User: What is the target?

Reply: It is a NifU N-terminal domain-containing protein from the Parcubacteria group, of a family involved in iron-sulfur cluster assembly. The sequence shown may be just one domain.

User: Here are the starting sequences.

Target: MSNSSLYRQEILDHARNPRNFGKLQKADASIHEANLSCGDEVTLYLKYKKDTVSEAAFEGRGCILCLAGASMLTEKITGKKINDMKKLKVENILKLFGSQITPSRQKCALLSFEALTKVANKL

Binder, a 68-residue minibinder: QFLREAREALKGEDPELREAMEREFAKHPYPDDTVLSISVDTPSAVYKVNFFFDDDGNLVLRVRRIPN

Where is the site?

Reply: It spans a target strand running from Phe58 to Gly62, a loop bearing Pro18 and Phe21, and helical residues including Arg16, Ile64 and Leu67. The binder's first strand pairs with that target strand through backbone hydrogen bonds. All structures and binding effects here come from computation, not measurement.

User: What do the binder mutations Asp33Glu and Phe53Trp do?

Reply: Together they are predicted to strengthen binding, giving a new running best. In its loop, Asp33 only grazes target Gly62 and Cys63, whereas the longer Glu33 hydrogen-bonds to target Asn3. On the second strand, Trp53 keeps the backbone hydrogen bond to target Arg16. The extra reach may help, but neither mutation is tested alone.

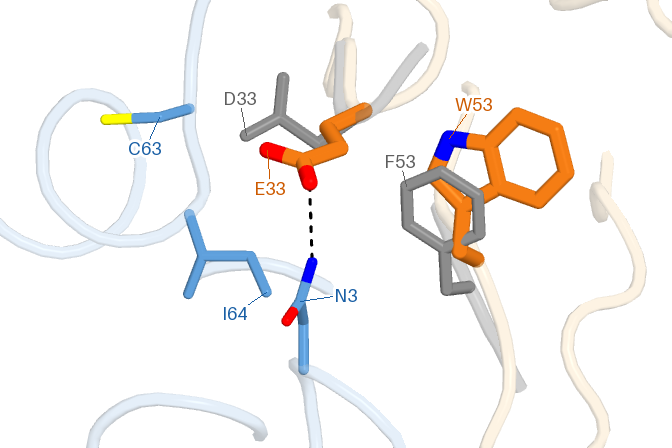
Asp33Glu and Phe53Trp with target Asn3, Cys63 and Ile64, showing old side chains in gray, new ones in orange and target residues in blue. Each close-up shows one of several predicted models, with close polar atoms joined by dashes; the text counts only contacts that most of the models share.

User: What about His28Tyr with Asp55Ala, both in loops?

Reply: Predicted affinity is lower, so neither is kept. Tyr28 lies against target Arg61, as histidine does, and adds Glu41. Ala55 gives up aspartate's salt bridge with target Arg16 and hydrogen bond to Ser4. Losing that charge pair is a plausible cause, though tyrosine could share the blame.

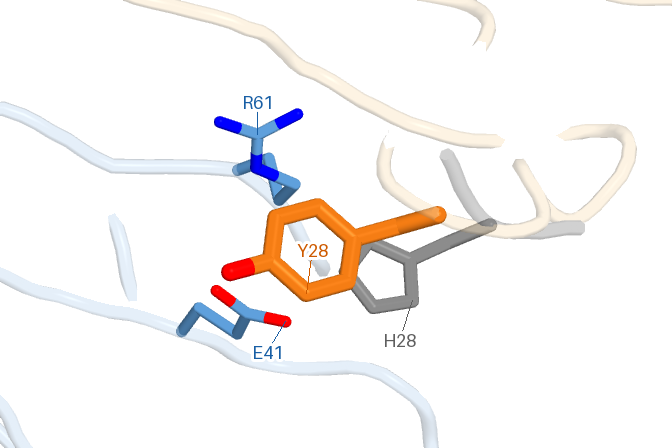
His28Tyr with target Glu41 and Arg61.

User: And Pro29Ala, Thr34Gln and Leu36Ile together?

Reply: Predicted binding is essentially unchanged, and the running best stays. The differences center on target Arg61: the binder's loop loses a backbone hydrogen bond from position 29 and packing from Tyr30, but gains packing from Gln34. On the first strand, Ile36 rests against that arginine as leucine does. Gains and losses may cancel.

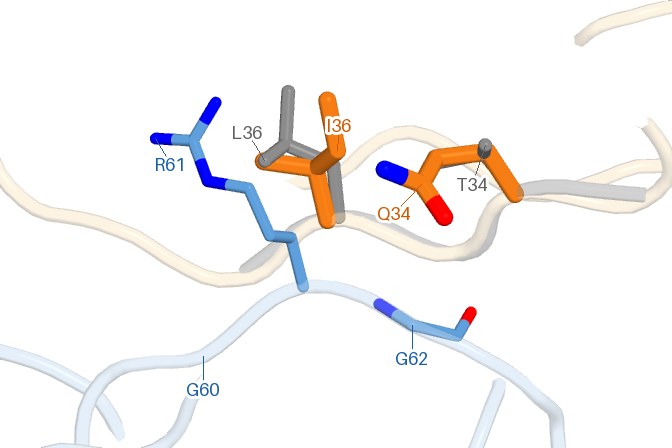
Thr34Gln and Leu36Ile with target Gly60, Arg61 and Gly62.

User: What does Pro29Gly do alone?

Reply: It is computed to be about neutral and is not kept. Proline's backbone hydrogen bond to target Arg61 disappears, and glycine makes no lasting contact. This suggests that neither the bond nor the rigid ring contributes much.

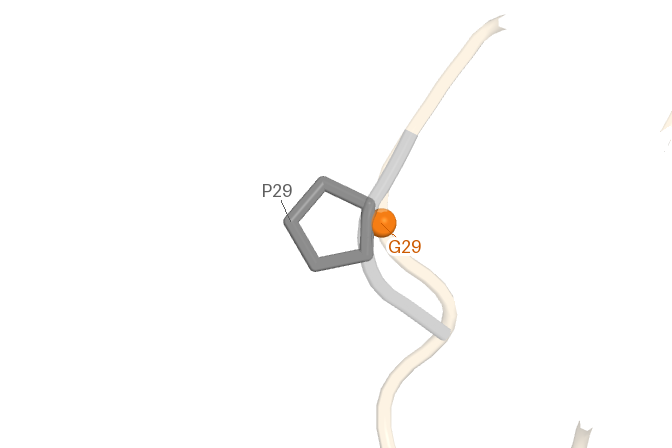
Pro29Gly, with no target residue near enough to be drawn.

User: How about Lys48Val and Trp53Ser on the second strand?

Reply: They are predicted to destabilize the complex severely and are dropped. In the running best, Lys48 lies against target Phe21 and hydrogen-bonds to its backbone, while Trp53's backbone bonds to target Arg16. The variant cannot be placed reliably, so its contacts are unknown. Valine lacks lysine's reach and amino group, and serine removes much bulk; either could matter.

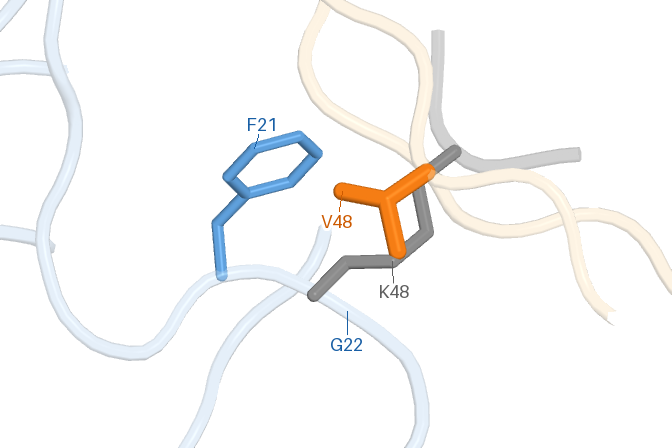
Lys48Val with target Phe21 and Gly22.

User: What happens with Ser37Trp on the first strand?

Reply: Predicted binding is greatly reduced, and serine stays. Ser37 sits against target Phe21 and pairs backbone to backbone with Gly60. No dependable arrangement emerges with tryptophan, whose double ring is probably too big to fit where the strands meet.

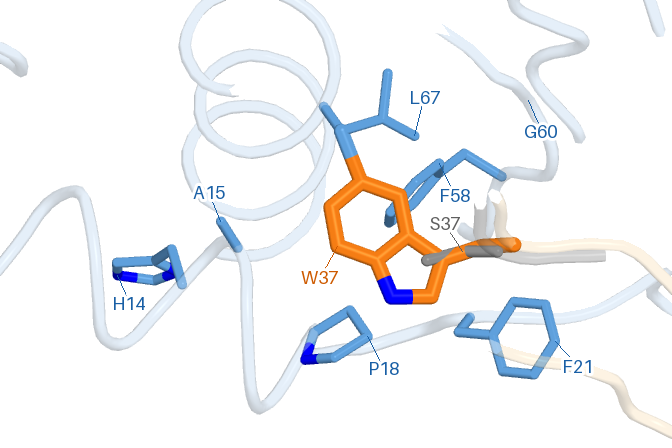
Ser37Trp with target residues including Pro18, Phe21, Phe58 and Gly60.

User: And Ser39Tyr, further along that strand?

Reply: Predicted affinity is far lower, so it is discarded. Ser39 hydrogen-bonds to target Glu59 through both backbone and side chain. The variant's position on the target is uncertain, but tyrosine carries its hydroxyl much farther out and probably cannot reproduce serine's close fit.

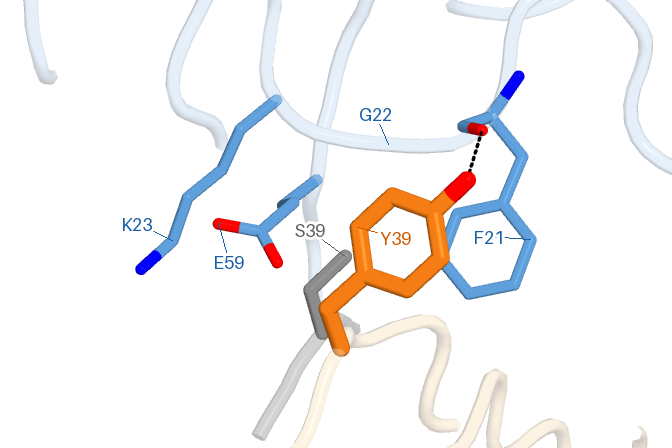
Ser39Tyr with target Phe21, Gly22, Lys23 and Glu59.

User: What about Leu36Gln, Ile38Pro and Phe52Leu?

Reply: The trio is computed to be highly unfavorable and is not adopted. Beforehand, Leu36 meets target Arg61, Ile38 skims Phe21, Glu59 and Gly60, and Phe52 on the second strand lies against Arg16. Afterward, no trustworthy complex is found. Proline could distort the pairing strand, but the three effects cannot be separated here.

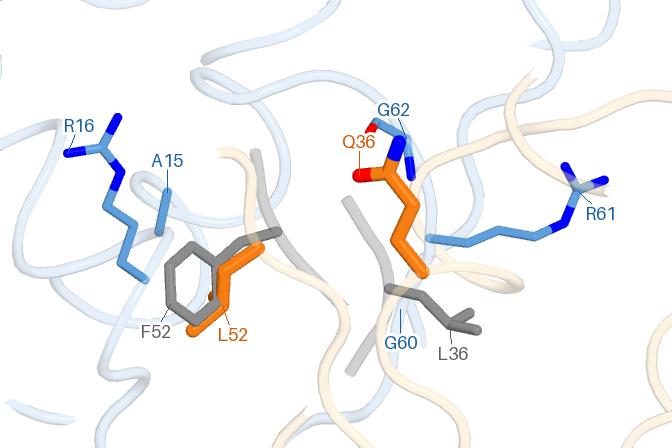
Phe52Leu and Leu36Gln, laid onto the earlier design's pose, with target Ala15, Arg16, Gly60, Arg61 and Gly62.

User: What does Val35Phe do on the first strand?

Reply: It is predicted to stabilize the complex and joins the running best. Phenylalanine keeps valine's backbone pairing with target Gly62 and contacts with Ile64 and Leu67, and also reaches Ala15. The ring likely fills this hydrophobic patch more completely. Elsewhere, binder Ser37 now touches target Phe58, and binder Asn50 hydrogen-bonds to the backbone of target Arg16.

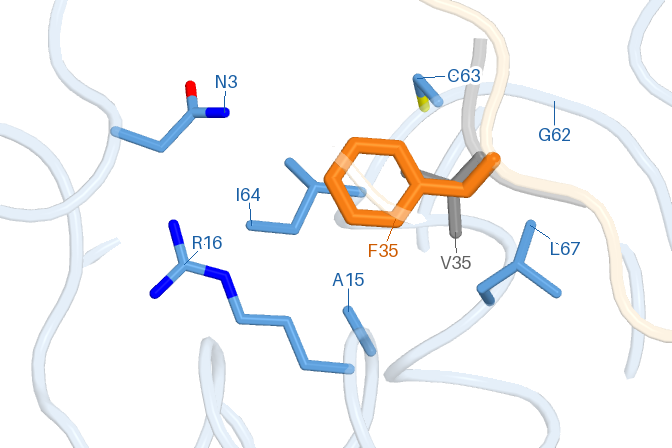
Val35Phe with target residues including Ala15, Gly62, Ile64 and Leu67.

User: How does His28Tyr fare with Ser39Asn?

Reply: The pair is predicted to weaken binding and is set aside. Tyr28 touches target Glu41 and Arg61 but lacks the hydrogen bond histidine now makes to Arg61. Asn39 retains the backbone bond to target Glu59 and touches Gly22, but loses serine's side-chain bonds to Glu59 and the Lys23 backbone. Binder Ser37 also leaves target Phe58. The missing hydrogen bonds may explain the decline, without singling out either mutation.

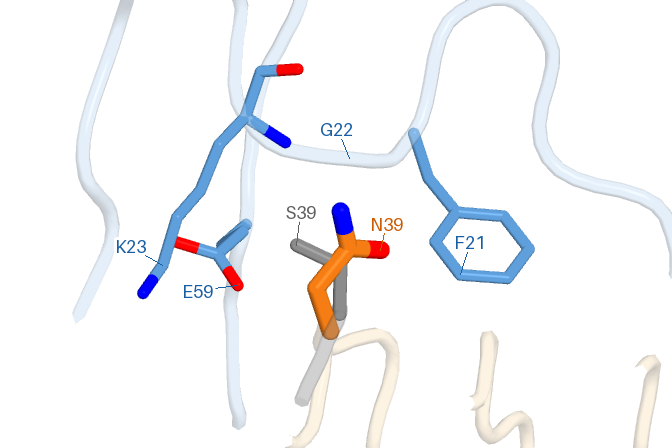
Ser39Asn with target Phe21, Gly22, Lys23 and Glu59.

User: What about Phe52Leu by itself?

Reply: Predicted affinity falls sharply, so phenylalanine remains. Leucine still touches target Arg16, though binder Ser37 loses contact with target Phe58. The contacts alone hardly explain so large a drop. An aromatic face can stack against arginine's positively charged group, and leucine's lack of one may be the reason.

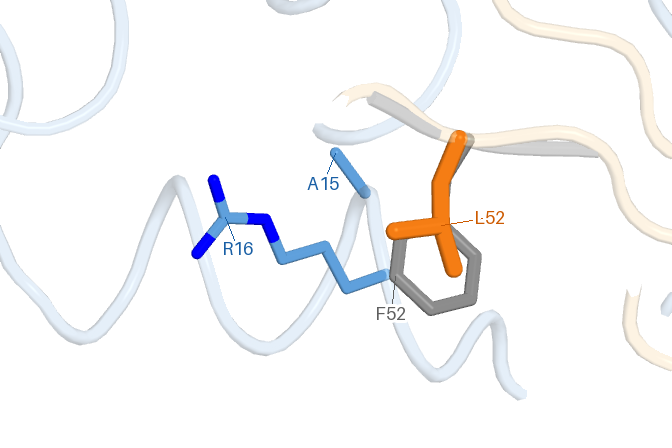
Phe52Leu with target Ala15 and Arg16.

User: And Ser37Ala?

Reply: Predicted binding is improved, making this the running best. Alanine keeps the pairing with target Gly60 and the contacts with Phe21 and Phe58, and adds Pro18. A methyl group probably suits this tight, nonpolar space better than a hydroxyl. Binder Ser39 gains a backbone bond to target Lys23, while binder Asn50 loses its bond to target Arg16.

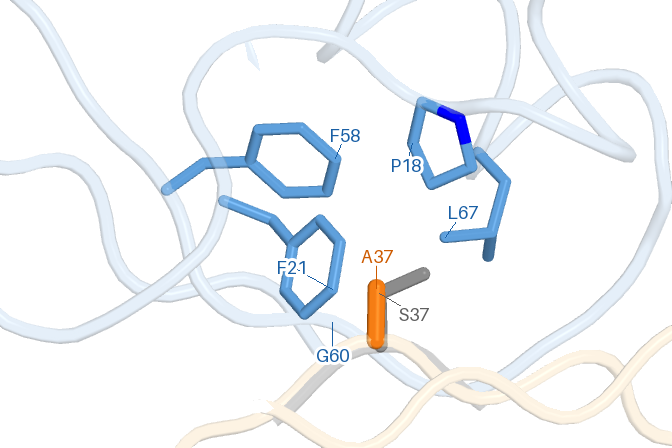
Ser37Ala with target Pro18, Phe21, Phe58, Gly60 and Leu67.

User: What does Asn50Phe do on the second strand?

Reply: It is computed to be unfavorable and is not kept. The ring adds target Arg16 to asparagine's contacts with Pro18 and Phe21. However, binder Ala37 loses target Pro18 and Phe58, and binder Ile38 loses target Glu59. The added bulk seems to lift the neighboring strand away.

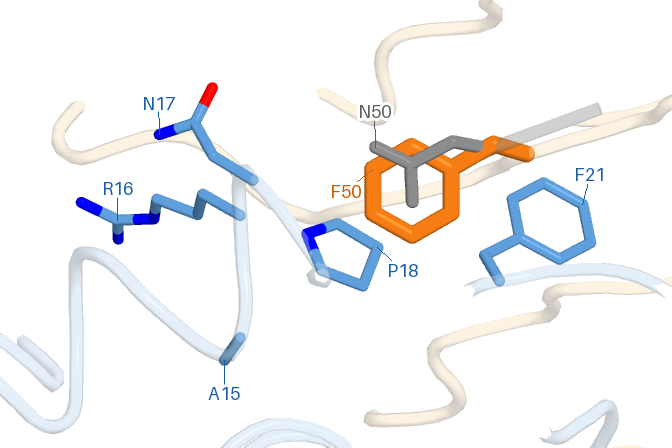
Asn50Phe with target Ala15, Arg16, Asn17, Pro18 and Phe21.

User: How about His28Asn, Glu33Asp and Ile38Met?

Reply: Predicted affinity is about the same, so the running best stands. Asn28 preserves histidine's hydrogen bond and packing with target Arg61, and Met38 meets target Glu59 as isoleucine does. Position 33 only brushes the target with either acid, so Glu33's earlier bond to target Asn3 appears not to be a lasting feature.

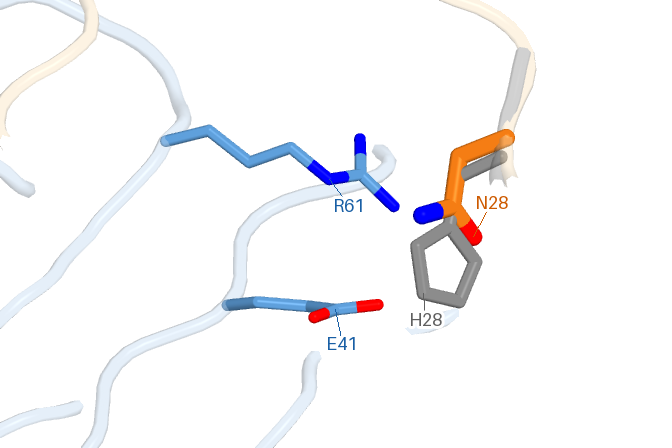
His28Asn with target Glu41 and Arg61.

User: What about Gln1Asn, Pro29Gly and Arg62Lys?

Reply: Predicted affinity is higher, and all three enter the running best. Loop positions 1 and 29 have no consistent target contact before or after. On the binder's third strand, Lys62 repeats arginine's hydrogen bonds to target Asn17 and the Arg16 backbone. The contacts do not explain the gain. Pro29Gly alone is about neutral in an earlier design, but no single mutation can be credited here.

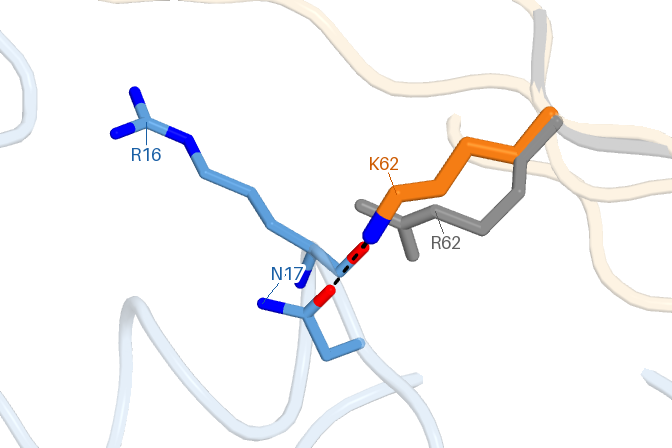
Arg62Lys with target Arg16 and Asn17.

User: And Pro31Trp with Ala37Met?

Reply: They are predicted to weaken binding greatly and are dropped. In the loop, Pro31 scarcely meets target Cys38, whereas Trp31 lies against Arg61. Met37 keeps alanine's contacts and adds target Ala15 and Leu67. More contact need not mean a better fit: crowding at position 37 would agree with the Ser37Trp result, although Trp31 may also contribute.

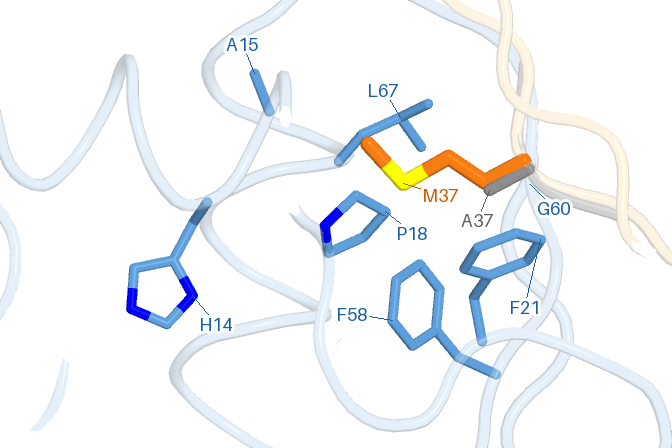
Ala37Met with target residues including Ala15, Pro18, Phe21, Phe58 and Leu67.

User: What do Leu36Glu and Phe52Gln do?

Reply: Predicted binding is strongly reduced, and neither is carried forward. Glu36 keeps leucine's contact with target Arg61 and adds a salt bridge to it, while Gln52 still touches target Arg16. Given the result for Phe52Leu alone, losing the ring is the likelier cause, and the salt bridge's own value remains unknown.

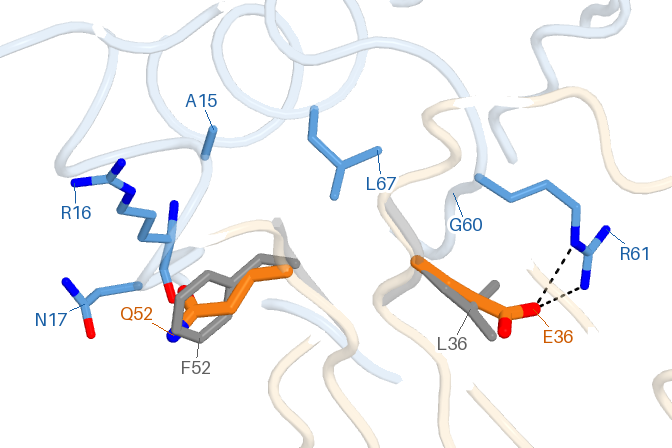
Leu36Glu and Phe52Gln with target residues including Arg16 and Arg61.

User: How about Thr34Ser with Phe52Leu?

Reply: This variant is computed to be very unfavorable, leaving the running best in place. Thr34 only skims target Arg61 and Gly62, whereas Ser34 pairs its backbone with Gly62. Leu52 stays against target Arg16, but binder Ser39 loses its backbone bond to target Lys23, and binder Asp55 its bond to target Ser4. The missing ring again seems the likely cause.

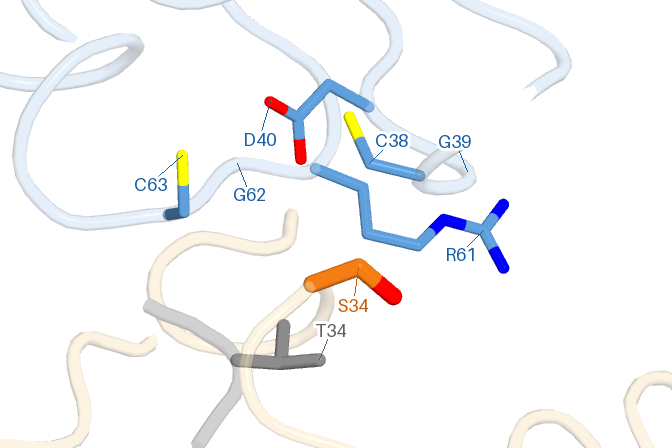
Thr34Ser with target residues including Cys38, Arg61, Gly62 and Cys63.

User: Which design is best overall?

Reply: It is the one carrying Gln1Asn, Pro29Gly, Asp33Glu, Val35Phe, Ser37Ala, Phe53Trp and Arg62Lys. Its predicted affinity is far higher than the starting design's, and its interface is modelled with confidence.

Final binder: NFLREAREALKGEDPELREAMEREFAKHGYPDETFLAISVDTPSAVYKVNFFWDDDGNLVLKVRRIPN

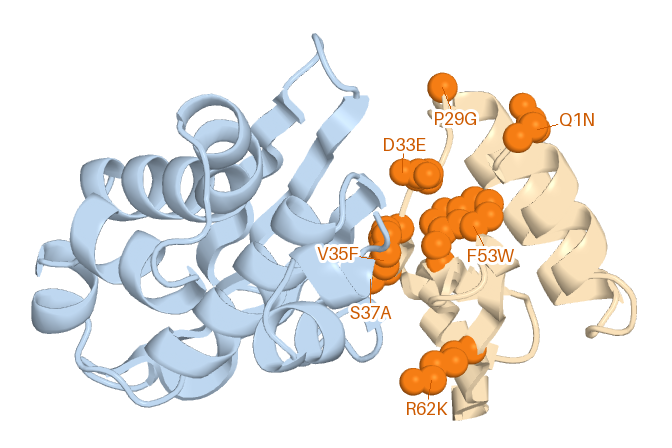
The whole final complex, with the target in pale blue, the binder in pale orange and side chains that differ from the start as orange spheres.

User: So what does this target want from a binder?

Reply: The predictions favor a strand paired with target Glu59, Gly60 and Gly62, with side chains sized to each spot. Binder position 35 suits phenylalanine, against target Ala15, Ile64 and Leu67. Position 37 suits a small, nonpolar alanine, against target Pro18, Phe21 and Phe58. Position 39 suits serine, hydrogen-bonding to target Glu59 and Lys23.

Around target Arg16, they favor the aromatic ring of binder Phe52. Less certainly, they support keeping binder Asp55 for its salt bridge there and binder Lys48 beside target Phe21. Near target Arg61, the binder seems more tolerant, accepting glycine at 29 and, in combinations, asparagine at 28 or isoleucine at 36.

The predictions argue against bulky side chains at binder positions 37, 39 and 50, and against giving up the ring at 52. Tyrosine at 28 and proline at 38 also look risky, though they appear only alongside other mutations.